The target is a nitroreductase from the Terrabacteria group.

Target sequence, numbered sequentially along the chain: MNFLSMTKARYSVRKFSADPVEPERLDRILEAARNAPTAHNNQPQRIFVMQSPEALAIVDACTRGRFGAPVVLILCYDANESWKRKDGYDSGEVDLGIIGTHIMFEAVEQGLGTCWIAMFKPEEVRLRLSLPDHINPIAMMPIGHPAPDAEPYQFHDQRRLLADTVIRK

Starting nanobody, the binder, numbered the same way: QVQLVESGGGLVQSGDSLRLSCTASGRTFSDLMMGWYRQAPGKRRELVADITRSGFLVYADSVKGRFTISRDNTKDTVYLQMNSLKPEDTAVYYCNAKDILRRKNYWGKGTQVTVSS

Folding the sequences together gives this model.
Amino acid sequence: MNFLSMTKARYSVRKFSADPVEPERLDRILEAARNAPTAHNNQPQRIFVMQSPEALAIVDACTRGRFGAPVVLILCYDANESWKRKDGYDSGEVDLGIIGTHIMFEAVEQGLGTCWIAMFKPEEVRLRLSLPDHINPIAMMPIGHPAPDAEPYQFHDQRRLLADTVIRK
Amino acid sequence: QVQLVESGGGLVQSGDSLRLSCTASGRTFSDLMMGWYRQAPGKRRELVADITRSGFLVYADSVKGRFTISRDNTKDTVYLQMNSLKPEDTAVYYCNAKDILRRKNYWGKGTQVTVSS
């Protein structure tokens, strides 16, 4: 299966089995995250791996979007380390989006599912993890074996025409 | 549709070896993630070993060093070599295929492995 086919196969999994994620698979997923490009190679990511019952209780206090996953990554960046453009733009959130996409595709290769969760309580995350002011949580990613009846969102394969999103000059 | 046919199960004594085979048909085998699971009576099914399309291997802790998973893409077959068998390895062993492109998961009917002391 080539990479283009992989980009079609990946979907947001919103129903997970309780089966544990094997540590070797998670390690390969995190290695893929480490290989992702970041602005000026600053590597500002701070990825919290939430696996213990206590850690998962923290996740559940911060979002309704764990979907039964046995592992959740909390994707943060360190604003002291992220690249800043002279006009005030901070690349940290984009860096984590790129990293999150690498996580998604290695997870698919490992037979796992993921979901990018933007609907969470950032201030609750800060409180419960005692995050310094410069560490910014931007997403949660449940990871796990998809439940046997997990399916893509019904409109997953509805894509706008290429001409609608690509402007040629 | 993928069809999976297991073979090689049986009754053996503690310390013996056994080799399971699972032949897949109906899809391009090299696109499948292949695995072996087992289920003892009264227990939930557990992963024994699997092998990704690229050859990455995962083993359950209880079988590391004793079991070896391999695949032969020219024969559309996955194998489980089981050495130093113990009574606690007694279970029905199921072949599994994951078709990532089609988001489908396929199971064989299972083959019984019984290890006597």
């Amino acid at each position: 299966m080539n990479f283009l086919s992989m980009t079609k196969a990946r979907y947001s999994v919103r129903k997970f089995s309780a089966d544990p994620v094997e540590p070797e698979r998670l390690d390969r997923i995190l290695e893929a995250a480490r290989n992702a490009p970041t602005a000026h190679n600053n590597q500002p990511q701070r990825i919290f791996v939430m696996q213990s019952p206590e850690a998962l209780a923290i996740v559940d206090a911060c979002t309704r979007g764990r979907f039964g996953a046995p592992v959740v990554l909390i994707l943060c960046y360190d604003a002291n380390e992220s690249w800043k453009r002279k006009d005030g733009y901070d690349s940290g959130e984009v860096d984590l989006g790129i990293i999150g996409t690498h996580i998604m595709f290695e997870a698919v290769e490992q037979g796992l599912g993921t979901c990018w969760i933007a609907m969470f309580k950032p201030e609750e995350v800060r409180l419960r993890l005692s995050l310094p002011d410069h560490i910014n949580p931007i997403a949660m990613m449940p990871i796990g074996h998809p439940a046997p009846d997990a399916e893509p969102y019904q409109f997953h394969d509805q894509r706008r025409l290429l001409a609608d999103t690509v402007i040629r000059k | 549709q993928v069809q999976l046919v297991e073979s090689g199960g049986g009754l053996v004594q503690s310390g013996d070896s056994l080799r399971l085979s699972c032949t897949a048909s109906g899809r391009t085998f090299s696109d499948l993630m292949m695995g072996w699971y087992r289920q003892a009576p009264g227990k939930r099914r557990e992963l024994v070993a699997d092998i990704t399309r690229s050859g990455f291997l995962v083993y359950a802790d209880s079988v590391k060093g004793r079991f070896t998973i391999s695949r032969d893409n020219t024969k559309d077959t996955v194998y489980l070599q089981m050495n130093s068998l113990k009574p606690e390895d007694t279970a029905v062993y199921y072949c599994n295929a994951k078709d990532i492109l089609r988001r489908k998961n396929y199971w064989g009917k299972g083959t019984q492995v019984t290890v006597s002391s």

Every structure and binding effect described here is computed, not measured, and any of them could be wrong.

## Design 1: D31N

The edit D31N is predicted to be neutral against the baseline, the name used here for the best design so far. Residue 31 sits in the binder's CDR1, where the aspartate side chain hydrogen-bonds to the backbone of the target's M1. Asparagine keeps that bond and also lies against M1. The likely reason for so little change is that both side chains are small and polar, and the hydrogen bond doesn't seem to need the negative charge. The baseline keeps D31.

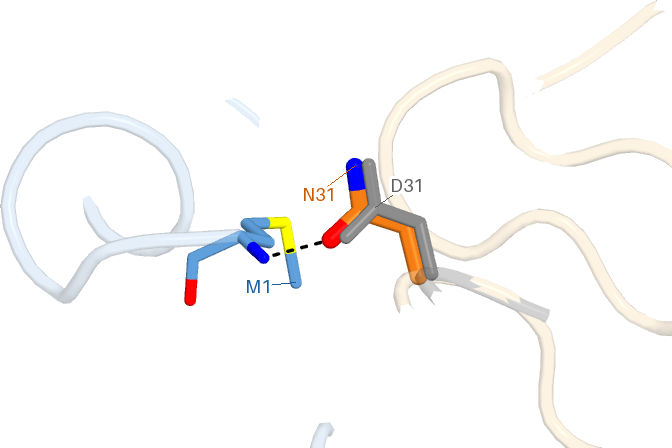
D31N beside the target's M1, with the old side chain in gray, the new one in orange and the target in blue. In every panel, a dashed line is a polar contact in that particular model; the text goes by what most predictions agree on, which may be fewer bonds.

## Design 2: M33E

Further along CDR1, M33E makes the modelled interaction much weaker. In the baseline, M33 rests against the target's Q110, in a helix. With glutamate the model no longer settles on a trustworthy placement, so its contacts can't be read. A plausible cause is charge: an uncharged, greasy side chain becomes a negative one in a neighborhood that includes the target's acidic E109. M33 stays in the baseline.

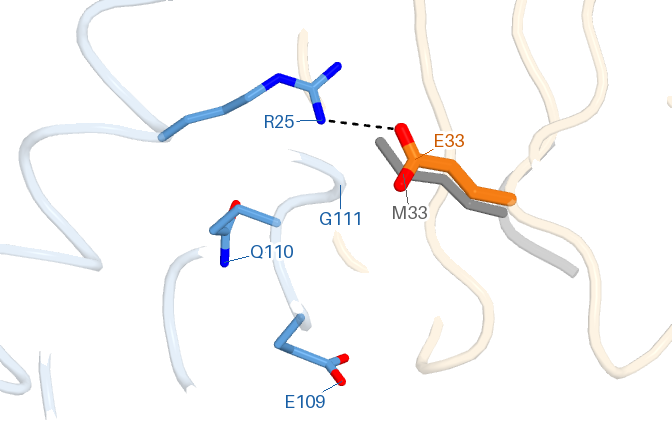
M33E, with the target's R25, E109, Q110 and G111.

## Design 3: M33Q and S54N

This design pairs M33Q in CDR1 with S54N in CDR2, and together they bring a predicted loss. On paper the contacts look richer. Q33 hydrogen-bonds to the backbone of the target's Q110 and G111, where M33 only packed against Q110. N54 hydrogen-bonds to the target's E109, which S54 merely grazed, and the binder's D50 now also packs against R25. The contacts therefore don't explain the loss, and the pair can't show which edit is responsible. It does show that extra hydrogen bonds don't guarantee a stronger prediction. Neither edit is kept.

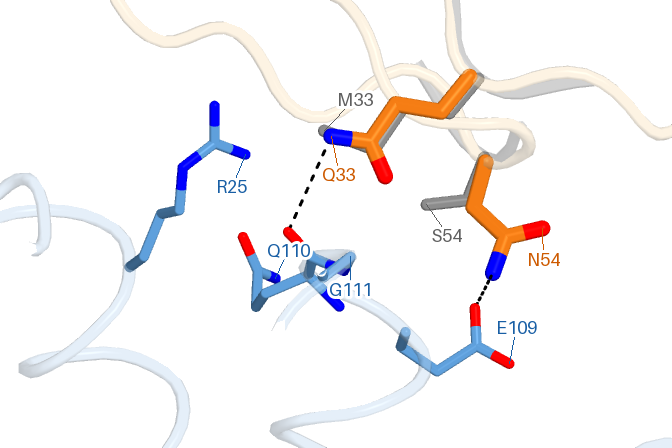
M33Q and S54N, with the target's R25, E109, Q110 and G111.

## Design 4: I100F

I100F, in CDR3, leaves the modelled interaction about as strong as before. I100 packs against the target's M1 and V108. Phenylalanine still covers M1 but touches G111 instead of V108. One greasy side chain replaces another and one contact is traded for another, which may be why nothing shifts. The baseline keeps I100.

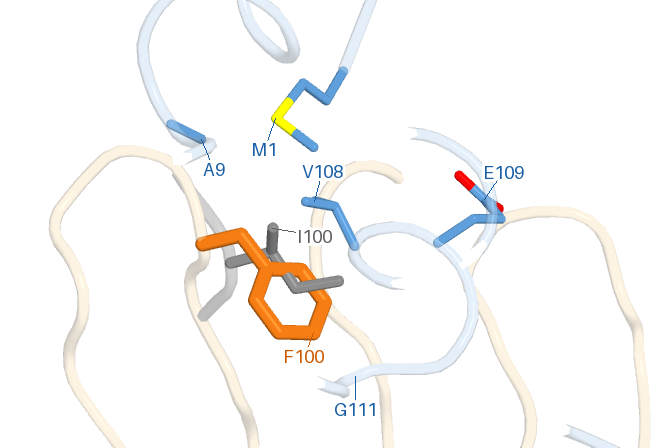
I100F, with the target's M1, A9, V108, E109 and G111.

## Design 5: M33I and T52N

With M33I in CDR1 and T52N in CDR2, the modelled interaction gets stronger. I33 gives up the firm packing of M33 on the target's Q110 and only skims V108, E109, Q110 and G111. T52 had little contact with E109 and Q110, whereas N52 hydrogen-bonds to the backbone of E109. That new bond may contribute, but the two edits arrive together and their shares can't be separated. Both are carried forward, so the baseline now has I33 and N52.

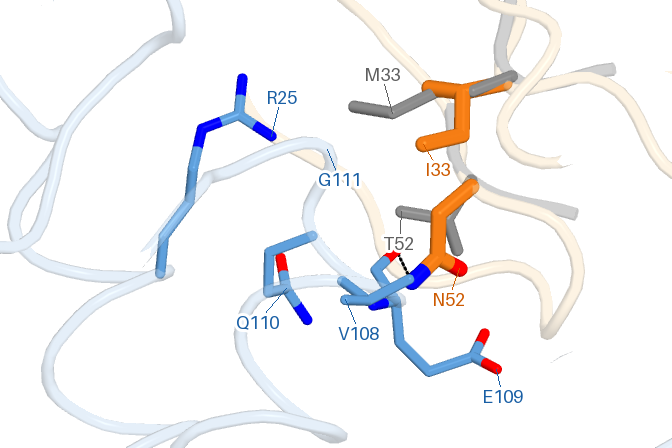
M33I and T52N, with the target's R25, V108, E109, Q110 and G111.

## Design 6: R53S

R53S, a single edit in CDR2, is predicted to be deleterious. R53 does three things in the baseline: it hydrogen-bonds to the backbone of the target's M1, packs against M1 and forms a salt bridge with E109. Serine keeps only the hydrogen bond. Elsewhere in the binder, S54 picks up a hydrogen bond to E109 and R103 a salt bridge with D157, while L101 loses its packing on M1. The probable reason is that serine is too short and has no charge to pair with E109. R53 stays.

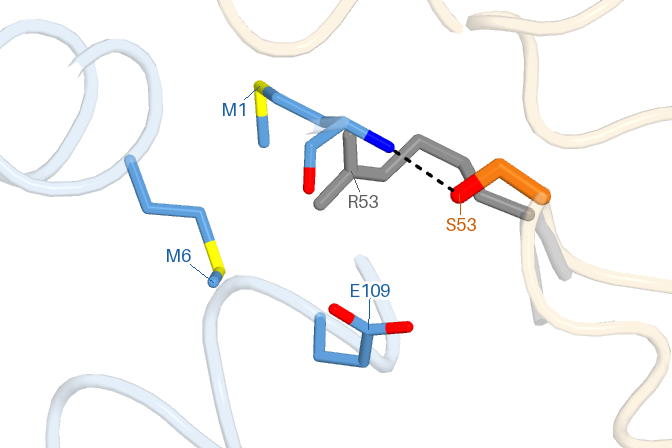
R53S, with the target's M1, M6 and E109.

## Design 7: N52T and R103G

Here N52T, which restores the starting residue in CDR2, joins R103G in CDR3, and the predicted loss is large. T52 no longer makes the hydrogen bond to the backbone of the target's E109. R103 had hydrogen-bonded to the backbone of K8 and A9 and packed against A9, Y11 and P152, and G103 holds none of this. Glycine has no side chain to replace those contacts, which probably matters, though the pair doesn't isolate it. The baseline keeps N52 and R103.

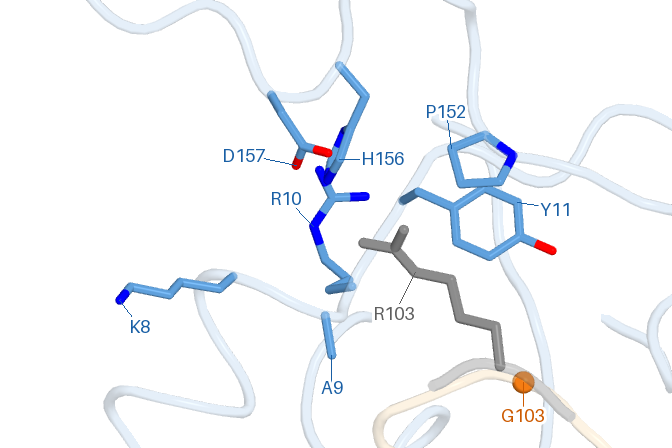
R103G, with the target's K8, A9, R10, Y11, P152, H156 and D157.

## Design 8: S54Y and L101V

S54Y in CDR2 and L101V in CDR3 together leave the modelled interaction much weaker. Y54 packs against the target's E109, where S54 had only a light touch on R28. V101 still packs against M1, as L101 did. Nothing in these contacts accounts for so large a drop, and the pair leaves open which edit causes it. Both are dropped.

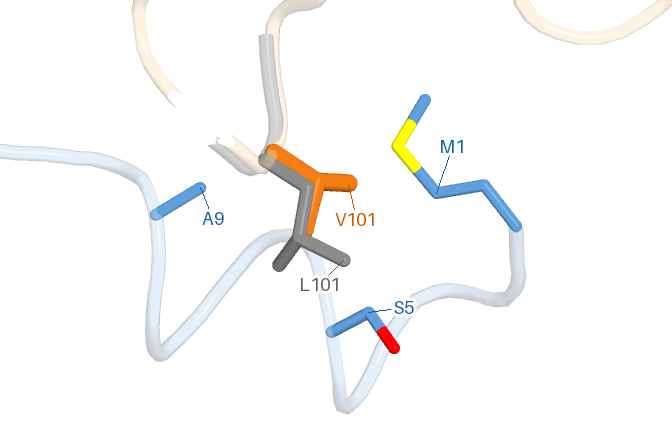
L101V, with the target's M1, S5 and A9.

## Design 9: F56E and R103Y

F56E in CDR2 and R103Y in CDR3 give a predicted gain. F56 packs against the target's E24, R28 and Q110. E56 packs against R28, forms a salt bridge with it and hydrogen-bonds to Q110, although it also sits near the like charge of E106. In CDR3, Y103 gives up the contacts of R103 with K8, A9 and P152. It packs instead on R10, Y11 and V13 and hydrogen-bonds to the backbone of Y11.

Around them, L101 adds packing on M6 and A9, the backbone of L57 hydrogen-bonds to R28, and N52 loses its bond to E109. Glutamate's charge suits R28, and an aromatic ring suits the surface around Y11, but how much each edit contributes is unknown. The baseline now carries E56 and Y103.

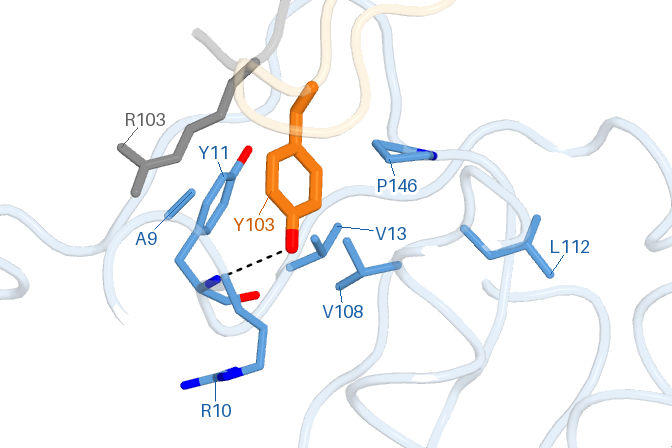
R103Y, with the target's A9, R10, Y11, V13, V108, L112 and P146.

## Design 10: N52W and L57G

N52W and L57G, both in CDR2, are predicted to be strongly deleterious as a pair. In the baseline, N52 lightly touches the target's E109 and Q110, and the backbone of L57 hydrogen-bonds to R28. The edited binder has no dependable modelled position, so there are no new contacts to compare. Tryptophan's bulk may be hard to fit where asparagine sat, but L57G could be just as much to blame. N52 and L57 remain.

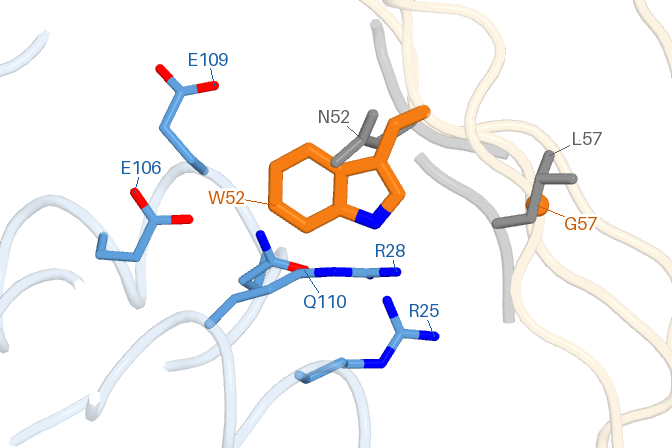
N52W and L57G laid onto the earlier design's pose, with the target's R25, R28, E106, E109 and Q110.

## Design 11: E56G and Y103E

E56G in CDR2 comes with Y103E in CDR3, and a large predicted loss follows. E56 had its salt bridge with the target's R28 and its hydrogen bond to Q110, while Y103 had its packing on R10, Y11 and V13. Again the model can't place the binder reliably. Glycine removes the charge facing R28, and glutamate removes the aromatic ring, so either change could plausibly hurt. The baseline keeps E56 and Y103.

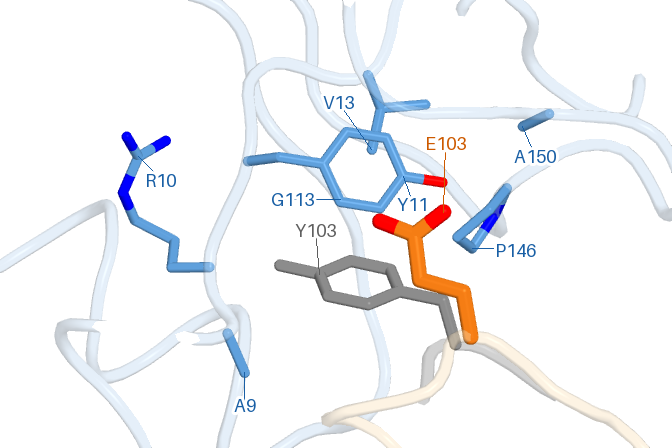
Y103E laid onto the earlier design's pose, with the target's A9, R10, Y11, V13, G113, P146 and A150.

## Design 12: S54L

S54L, alone in CDR2, makes the modelled interaction stronger. S54 has no lasting contact with the target in this baseline, and L54 packs against E109. The gain comes even though the binder's R44 loses its salt bridge with D19. Leucine probably helps by filling space that serine leaves open. L54 joins the baseline.

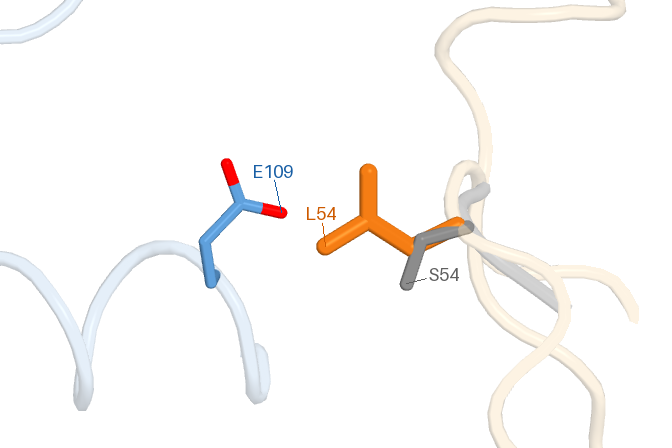
S54L beside the target's E109.

## Design 13: D31L and Y103F

D31L in CDR1 and Y103F in CDR3 bring a large predicted loss together. L31 still packs against the target's M1 but loses the hydrogen bond to its backbone. F103 packs on Y11, V13, G111, L112, G113 and P146, yet it loses the hydrogen bond of Y103 to the backbone of Y11. The binder's K98 gains a bond to the backbone of G111, and L101 loses S5. Each edit removes a polar group that was hydrogen-bonded, which may outweigh the added packing. D31 and Y103 stay.

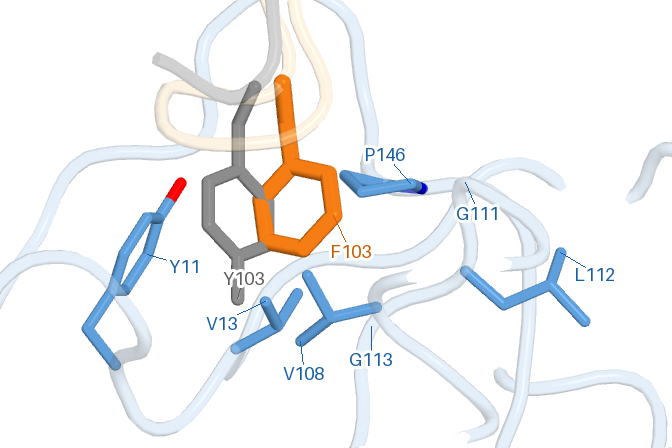
Y103F, with the target's Y11, V13, V108, G111, L112, G113 and P146.

## Design 14: I33L and V58Y

I33L in CDR1 and V58Y in CDR2 make a pair that is predicted to be much weaker. L33 packs on the target's Q110, which I33 only brushed. V58 covers E22, E24 and R25, while Y58 covers E24 and R28. The binder's Y37 gains contacts with E22 and R25, but D31 lets go of M1 and E56 no longer packs on R28. Tyrosine's larger size may disturb its neighbors, though the pair leaves that unproven. I33 and V58 are kept.

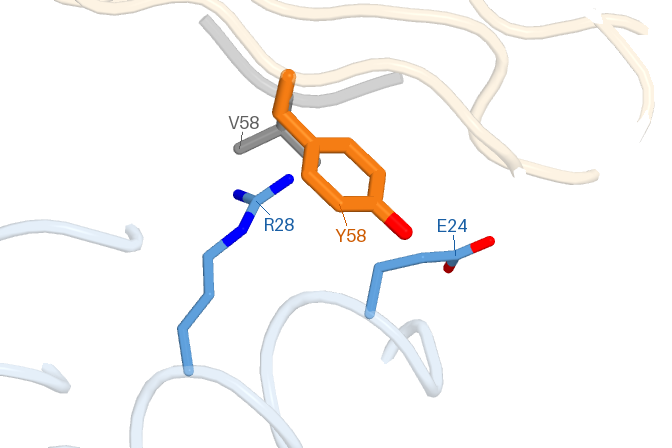
V58Y, with the old binder laid onto the new pose and the target's E24 and R28.

## Design 15: L101Y

L101Y, a lone edit in CDR3, is a predicted loss. Y101 packs on the same target residues as L101: M1, S5, M6 and A9. What disappears is the contact of the binder's D31 with M1, both hydrogen bond and packing. The bulkier tyrosine may fit less comfortably here and unsettle D31. The baseline keeps L101.

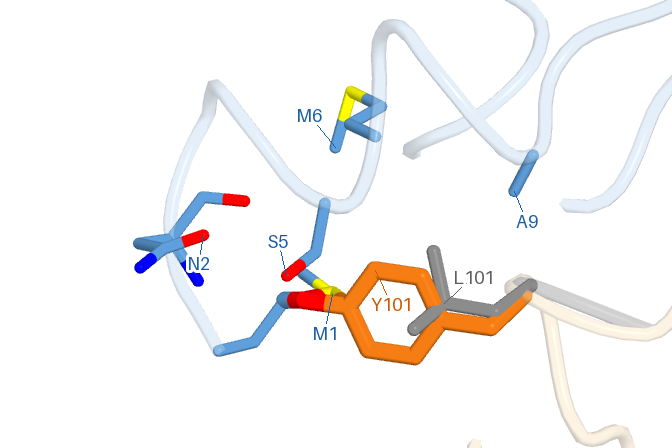
L101Y, with the target's M1, N2, S5, M6 and A9.

## The final design

The best design overall is the baseline left by design 12. It carries M33I, T52N, S54L, F56E and R103Y, and its modelled interaction is much stronger than the starting nanobody's.

Final sequence: QVQLVESGGGLVQSGDSLRLSCTASGRTFSDLIMGWYRQAPGKRRELVADINRLGELVYADSVKGRFTISRDNTKDTVYLQMNSLKPEDTAVYYCNAKDILRYKNYWGKGTQVTVSS

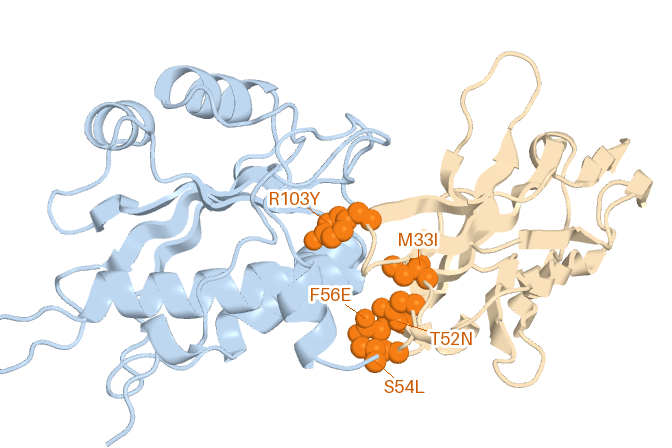
The whole final complex, with the target in pale blue, the binder in pale orange and the side chains that differ from the start as orange spheres.

## What this target wants from a binder

The predictions favor matching charges in CDR2. R53 pairs with the target's E109, and its loss on its own weakens the prediction. E56 faces R28 and Q110, though its gain came together with Y103. L54 adds packing on E109, the clearest single gain.

In CDR3, they favor a greasy side chain at 100, where isoleucine and phenylalanine do equally well, and leucine at 101, facing M1, S5, M6 and A9. Tyrosine is worse at 101. Position 103 appears to want tyrosine, whose ring packs near Y11 and whose side chain also bonds to the backbone there. Glycine, glutamate and phenylalanine all sit in much weaker designs, but always beside a second edit.

In CDR1, a small polar residue at 31 holds the backbone of M1, and asparagine serves as well as aspartate. Position 33 favors an uncharged, greasy residue such as isoleucine, and glutamate is the one to avoid. The doubts about glutamine and leucine there, like those about changes at 52, 57 and 58, rest on paired edits and would need single ones to settle.